Engineer: The target is an N-acetyltransferase domain-containing protein from Bacillales: MNPILVDIPERIEGERIYLRTCKPGDGPMIYEAVMASLEELKPWMPWANMTQAEELTEANVRESFANFILRKDLRLNIMRKADDAFLGSTGLHRIDWDTRKFEIGYWVDSRYAKNGYVTEAVNLLTCFAFDELNANRIEIRVDTKNTASRRIPENNGFTLEGILRHDSYDSPGTALRSTCVYSKIR

The starting nanobody, numbered sequentially rather than by an antibody scheme, is: EVQLVESGGGLVQPGRSLTLSCAASGFTFSDYIMTWYRQAPGKQRELVAFISSGGTAYADSVKGRFTISRDNAKNSIYLQMNSLRPEDTALYYCAAQLLTFYSPNPRVEYWGQGTQVTVSS

Backbone model:
Amino acid sequence: MNPILVDIPERIEGERIYLRTCKPGDGPMIYEAVMASLEELKPWMPWANMTQAEELTEANVRESFANFILRKDLRLNIMRKADDAFLGSTGLHRIDWDTRKFEIGYWVDSRYAKNGYVTEAVNLLTCFAFDELNANRIEIRVDTKNTASRRIPENNGFTLEGILRHDSYDSPGTALRSTCVYSKIR
Amino acid sequence: EVQLVESGGGLVQPGRSLTLSCAASGFTFSDYIMTWYRQAPGKQRELVAFISSGGTAYADSVKGRFTISRDNAKNSIYLQMNSLRPEDTALYYCAAQLLTFYSPNPRVEYWGQGTQVTVSS
């Protein structure tokens, strides 16, 4: 199939949230959320351990916008319906369009954590991938020590397929870590 | 088969400059975020710099002294290291990754073998 011809809506509606594509100009909004969440992100996100700049965040948004059109990486903003607040990011990456396999990633602005927004976002994106993209497999990988992130696939009924023992370095690059592999299939 | 081959390491005096190169093959180079990592003796590995089509970023310890650059036509990245200090002594690795700013478990897809930089009198 030709991925660039796959119709994907700009917006996917949930109950309390909606998911929408990244657009040029989103950089300042996302940068503010990253800076508010930096200490919570640093153990898990390598880029959080580097110098932050609003201009770099905007550049990454524009790259994400282009990659979405090319169907290489489907990055989405998690937005609250009530007030259009930016809650965090999610998306489909490491996409194999031939086998229709997708990996879901996510993070939440720490100011909005523990409200179930990421669980709702991942459920919404999972359903979308199965129903509209005809996914065969959806995967979530999480550091075994990232208990908050592990709750997301667990709360969404993903199967823990296994733990890859010492399969990579952790986010700061300082020690070996182990990875949970969660999946759903259809 | 994927290869990432670093070169340009060596012994240099403090305050001098050095340029590292990494040549890539076996994958679609333009689709990857390219990074430099380093591991000092007795220390843990750390991220030094990365480059994407959207720009560059640096660890605080090297900002203003190191510059990463990319040549997609040659499937190569470079690290220009200026004002070198003894604490920059490390094995420097080239890495390729599909790093996204929303994955809870980002990972390096491919690693090079590393090139040694030693900064001493």

Analyst: All structures and outcomes here come from computed predictions, not measurements.

Engineer: The first candidate is E109D in CDR3, where Glu109 forms a salt bridge with target Arg94. Which way, if any, does binding move?

Analyst: Upward, in the prediction, making this the running best. Asp109 keeps the bridge, and binder Asp31 and Leu99 now press against target Lys72 and Glu63, respectively. The shorter acid may seat the loop better.

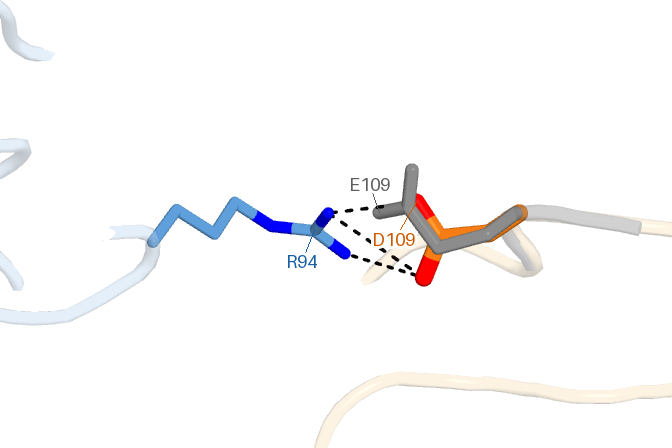
E109D beside target Arg94, with the old side chain gray, the new one orange and target residues blue. In every panel, a dashed line is a polar contact in that particular model; a bond that most other predictions lack is treated as absent in the text.

Engineer: CDR2's Ser53 hydrogen-bonds to target Glu63. CDR3's Pro106 rests on target Trp44, Met45 and Pro46, its backbone bonding to Arg177. Would you keep or drop S53N with P106N?

Analyst: Either way; predicted binding barely shifts, so the running best stays. Asn53 adds a backbone bond to Glu63, while Asn106 retains only Pro46 and Arg177. A gain and a loss could be cancelling.

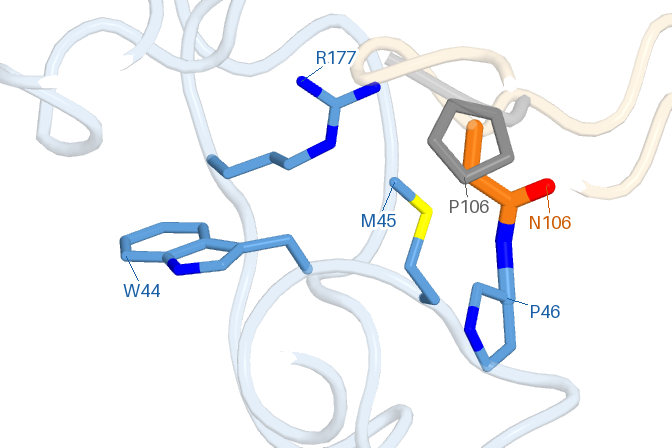
P106N with target Trp44, Met45, Pro46 and Arg177.

Engineer: CDR3's Tyr102 lies across the target's strands, hydrogen-bonding to Asp73 and the Leu92 backbone there. Is Y102S harmful or helpful?

Analyst: Neither; it is modelled as roughly neutral and is not adopted. Ser102 covers less surface but bonds to target His93 and preserves the backbone pairing with target Tyr106, which may matter more than the ring.

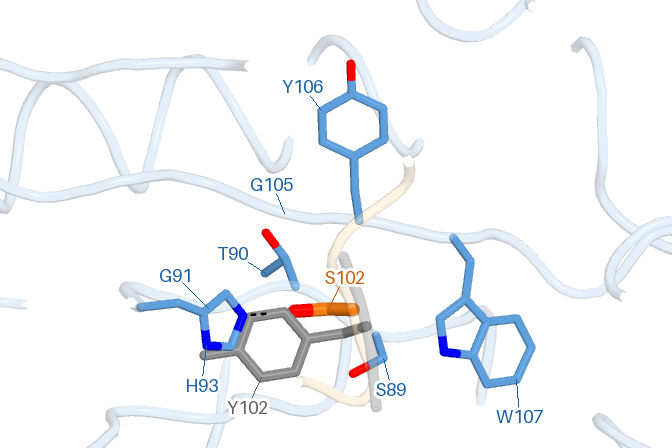
Y102S among target Ser89, Thr90, His93 and Tyr106.

Engineer: Phe50 and Ala57 in CDR2 both lean on target Met50, and Phe50 also on target Trp47. Judge F50D with A57D: does binding drop?

Analyst: Yes, predicted binding drops, and the pair is discarded. Both aspartates only graze Met50. Charged groups probably make poor partners for this greasy patch, though neither swap is isolated.

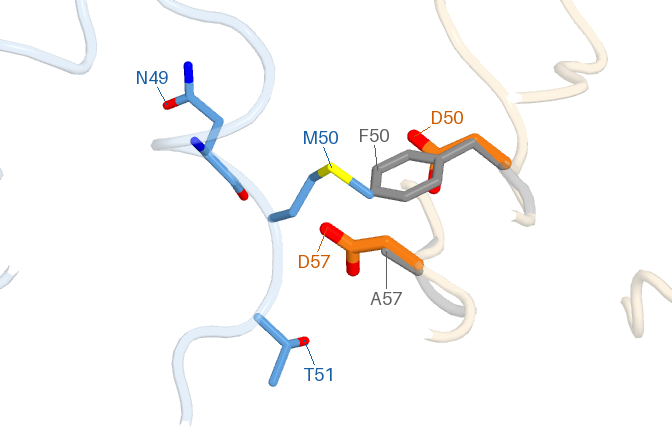
F50D and A57D near target Met50 and Thr51, with the old binder overlaid on the new pose.

Engineer: S53G removes the binder hydroxyl that bonds to target Glu63. How does its affinity compare with the running best?

Analyst: Predicted affinity matches closely, and serine stays. Gly53 makes no lasting contact, suggesting that this bond alone contributes little.

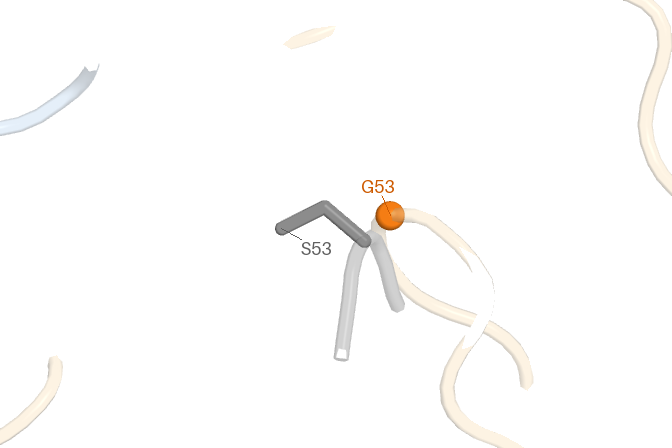
S53G, with the old binder overlaid on the new pose.

Engineer: CDR2's Gly55 skims target Leu56, and CDR3's Pro104 sits against target Gly105 and Tyr106. Which way do G55A and P104I move binding?

Analyst: Upward, as computed, and both carry forward. Ala55 brushes target Met50 and Leu56, while Ile104 meets target Tyr106 and Val142. Its longer reach may fill space between these strand residues, but the credit belongs to the pair.

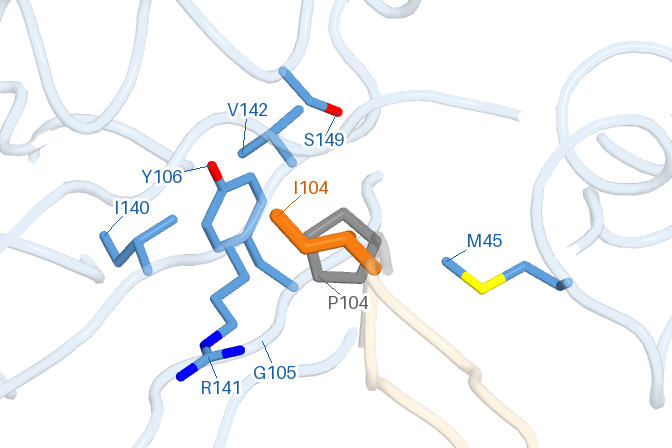
P104I among target Gly105, Tyr106, Arg141 and Val142.

Engineer: Binder Asn105 lies against target Arg141, and Pro106 against target Pro46; both bond to target Arg177. Keep or drop N105S with P106G?

Analyst: Drop it; predicted binding suffers. Ser105 still reaches both arginines, but Gly106 hardly contacts Pro46 or Arg177. Lost packing and a looser CDR3 are plausible causes.

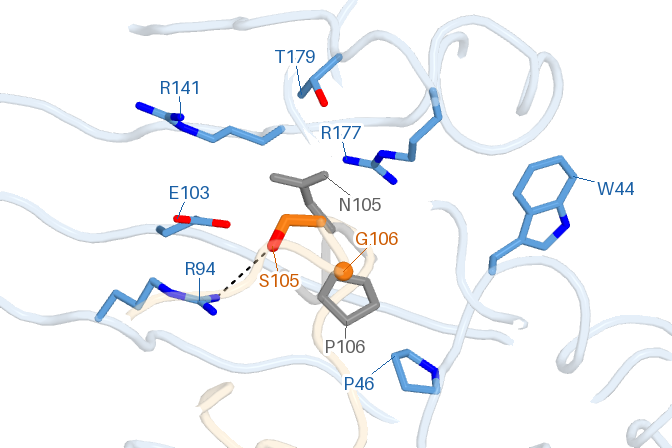
N105S and P106G near target Pro46, Arg141 and Arg177.

Engineer: Is P106G alone, removing the binder ring that rests on target Pro46, harmful or helpful?

Analyst: Harmful in the model, so proline stays. The backbone bond to target Arg177 goes, as do the bonds from binder Phe101 to target Trp107 and binder Tyr102 to target Asp73. In this background, glycine's flexibility seems to unsettle the wider loop.

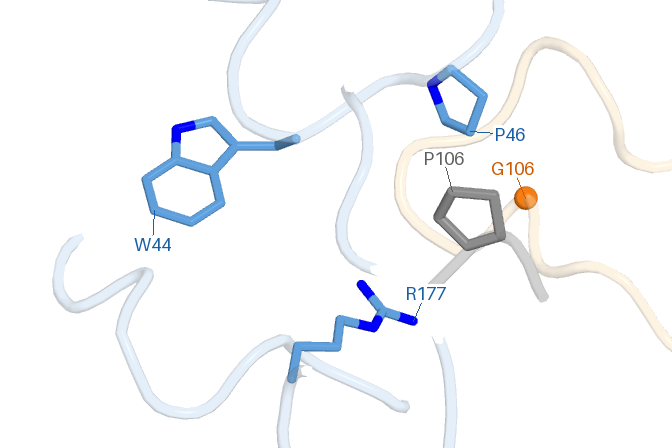
P106G with target Trp44, Pro46 and Arg177.

Engineer: CDR3's Ser103 only grazes target Met45, His93 and Gly105. Judge S103T: does binding drop?

Analyst: No, predicted binding holds steady, and the running best is unchanged. Thr103 also makes only glancing contacts, so its extra methyl apparently finds little to do.

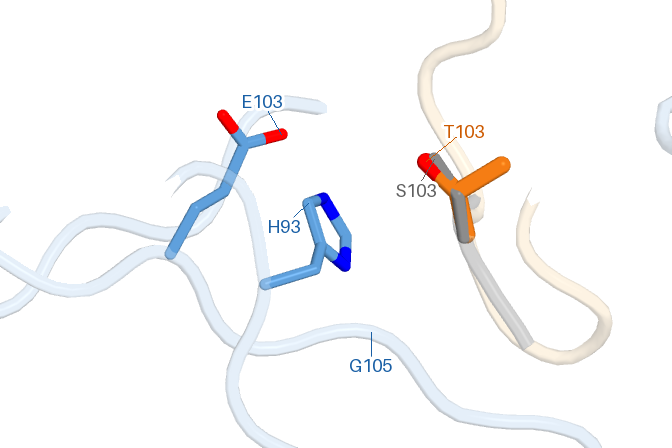
S103T near target His93, Glu103 and Gly105.

Engineer: In CDR2, Ser53 bonds to target Glu63 and Gly54 brushes target Leu56. How does S53N with G54A compare with the running best?

Analyst: It outperforms it in predicted affinity and takes its place. Asn53 bonds to Glu63 through both backbone and side chain, and Ala54 nestles against the target helix at Ala59 and Glu63. Binder Tyr58 also gains a backbone pairing with target Thr51. The pair probably seats CDR2 more snugly.

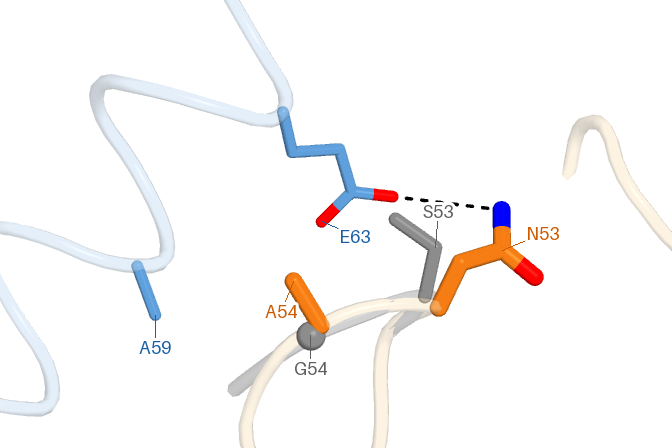
S53N and G54A beside target Ala59 and Glu63, with the old binder overlaid on the new pose.

Engineer: CDR3's Thr100 rests on target His93, while Phe101 lightly touches target Trp47, Asn60, Arg75 and Trp107. Which way do T100H and F101E move binding?

Analyst: Downward, by prediction, so neither is kept. His100 bonds to target Asp73 and Glu101 forms a salt bridge with target Arg94, but the pose shifts and binder Asn53 and Tyr102 each lose a hydrogen bond. The new attractions may pull the nanobody out of a better fit.

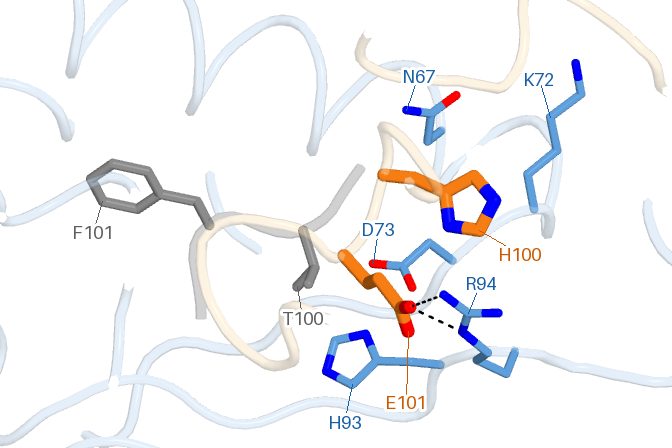
T100H and F101E near target Asp73, His93 and Arg94, with the old binder overlaid on the new pose.

Engineer: CDR2's Thr56 skims target Leu56, and binder Pro106 still engages target Pro46 and Arg177. Keep or drop T56A with P106G?

Analyst: Either way; computed binding is about level, and the running best stands. Gly106 now finds a backbone bond to target Ser171, and binder Phe101 settles on Pro46. These may compensate for losing proline, though whether T56A or the altered CDR2 allows this is unclear.

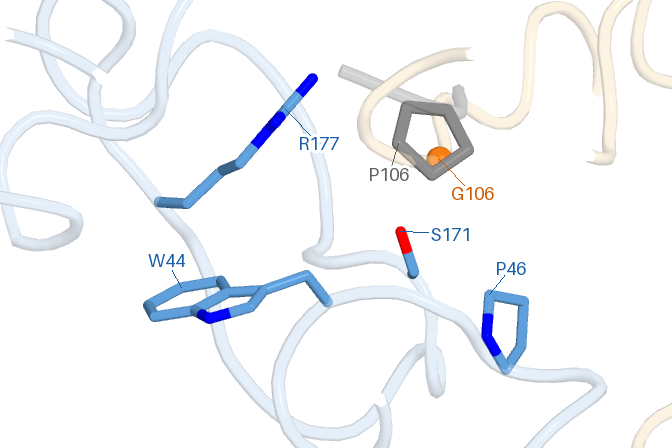
P106G with target Pro46, Ser171 and Arg177.

Engineer: Binder Asn53 bonds to target Glu63, and Ala54 fits against the same helix. Is N53Y with A54H harmful or helpful?

Analyst: Harmful, the prediction says, and it is set aside. Tyr53 touches Glu63 without hydrogen bonding, and His54 has no stable contact. This spot likely suits smaller side chains.

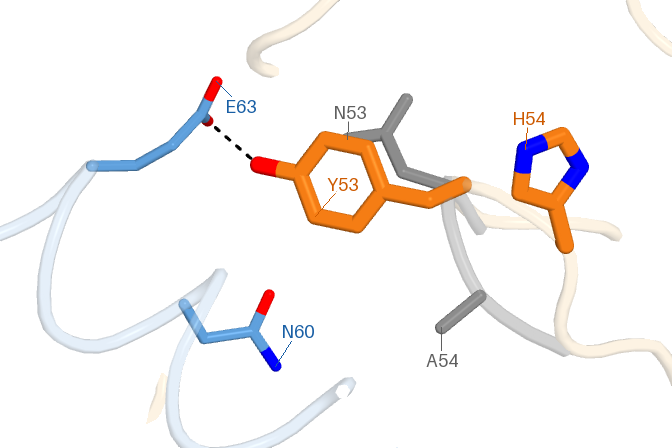
N53Y and A54H near target Asn60 and Glu63, with the old binder overlaid on the new pose.

Engineer: In CDR3, Leu99 leans on target Glu63. Arg107 forms a salt bridge with target Glu103, though close to the target's positive Arg94 and Arg141. Judge L99Y with R107E: does binding drop?

Analyst: Yes, modelled binding drops, so neither carries forward. Tyr99 makes only faint contacts, while Glu107 loses the bridge and sits near target Asp167. Reversing the charge may sacrifice an attraction just to meet another repulsion, although L99Y could contribute.

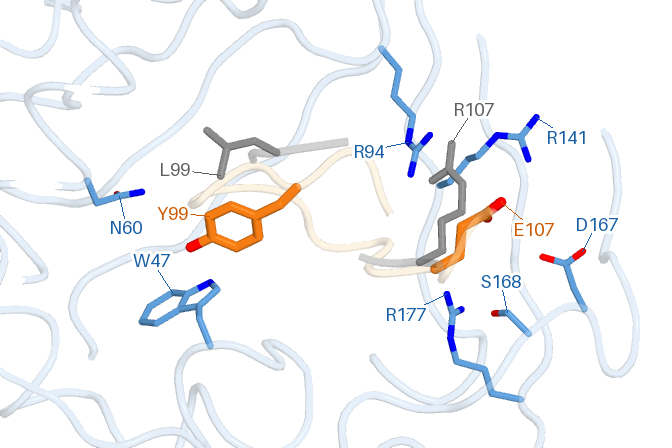
L99Y and R107E with target Asn60, Arg94, Arg141 and Asp167.

Engineer: Y102L replaces the binder ring spanning the target's strands, and R107E again replaces the partner of target Glu103. How does this pair compare with the running best?

Analyst: It falls far short in predicted affinity and is rejected. Leu102 keeps the backbone pairing but loses tyrosine's other hydrogen bonds, Glu107 again faces target Asp167, and binder Pro106 loses its bond to target Arg177. Since Y102S is tolerated, ring loss alone seems an insufficient explanation; leucine's lack of a polar group may compound the charge reversal.

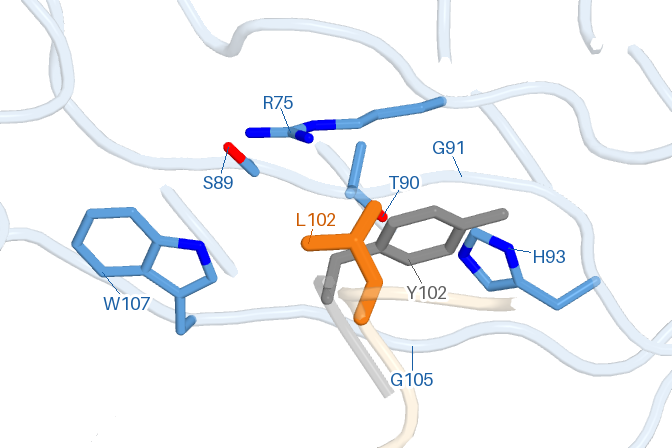
Y102L among target Arg75, Thr90 and His93.

Engineer: Binder Thr56 scarcely reaches target Leu56, and binder Ile104 now rests on target Tyr106 and Ser149. Which way do T56P and I104Q move binding?

Analyst: Upward, as predicted, giving a new running best. Pro56 remains peripheral, while Gln104 hydrogen-bonds to the backbones of target Ile104, Tyr106 and Arg141. Its amide plausibly satisfies polar groups that a hydrocarbon cannot, though proline might also help by stiffening CDR2.

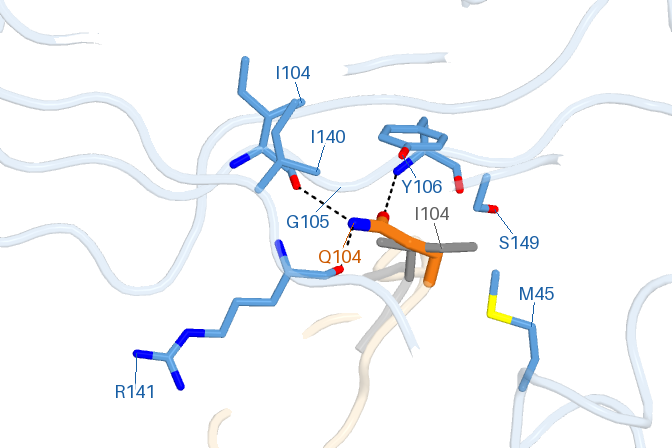
I104Q among target Ile104, Tyr106 and Arg141.

Engineer: Binder Pro106 continues to contact target Pro46 and Arg177. Is P106N alone harmful or helpful?

Analyst: Neither; it is computed as roughly neutral, so proline remains. Asn106 preserves both the packing and the backbone bond, which suggests the ring itself is dispensable.

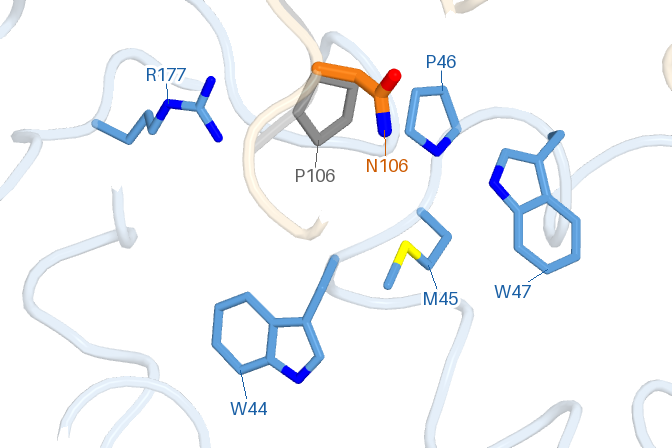
P106N beside target Trp44, Pro46 and Arg177.

Engineer: Which candidate is best overall?

Analyst: The one carrying S53N, G54A, G55A, T56P, P104Q and E109D. Its predicted binding is far better than the start's, and its interface is modelled with confidence. Its sequence is: EVQLVESGGGLVQPGRSLTLSCAASGFTFSDYIMTWYRQAPGKQRELVAFISNAAPAYADSVKGRFTISRDNAKNSIYLQMNSLRPEDTALYYCAAQLLTFYSQNPRVDYWGQGTQVTVSS

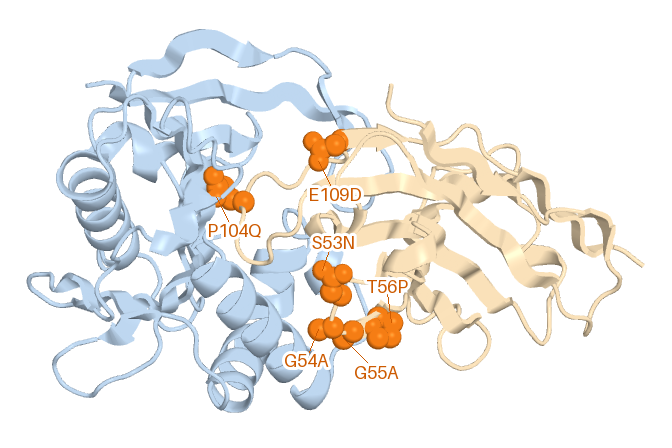
The final complex, with the target pale blue, the binder pale orange and side chains that differ from the start as orange spheres.

Engineer: What does this target want from a binder?

Analyst: The predictions favor a CDR3 that hydrogen-bonds to the target's strands, with backbone pairing at binder position 102, where tyrosine or serine serves, and a glutamine at 104. They also favor matched charges: Arg107 against target Glu103, and the short Asp109 against target Arg94. At binder position 106, proline or asparagine maintains contact with target Pro46 and Arg177.

In CDR2, they favor nonpolar Phe50 and Ala57 over target Met50, with compact Asn53 and Ala54 against the helix bearing target Glu63.

They disfavor acids at binder positions 50 and 57, bulky rings at 53 and 54, T100H with F101E, and a negative charge at 107, though all these warnings rest on paired swaps. Glycine at 106 is risky, tolerated only in the candidate where it finds another backbone bond.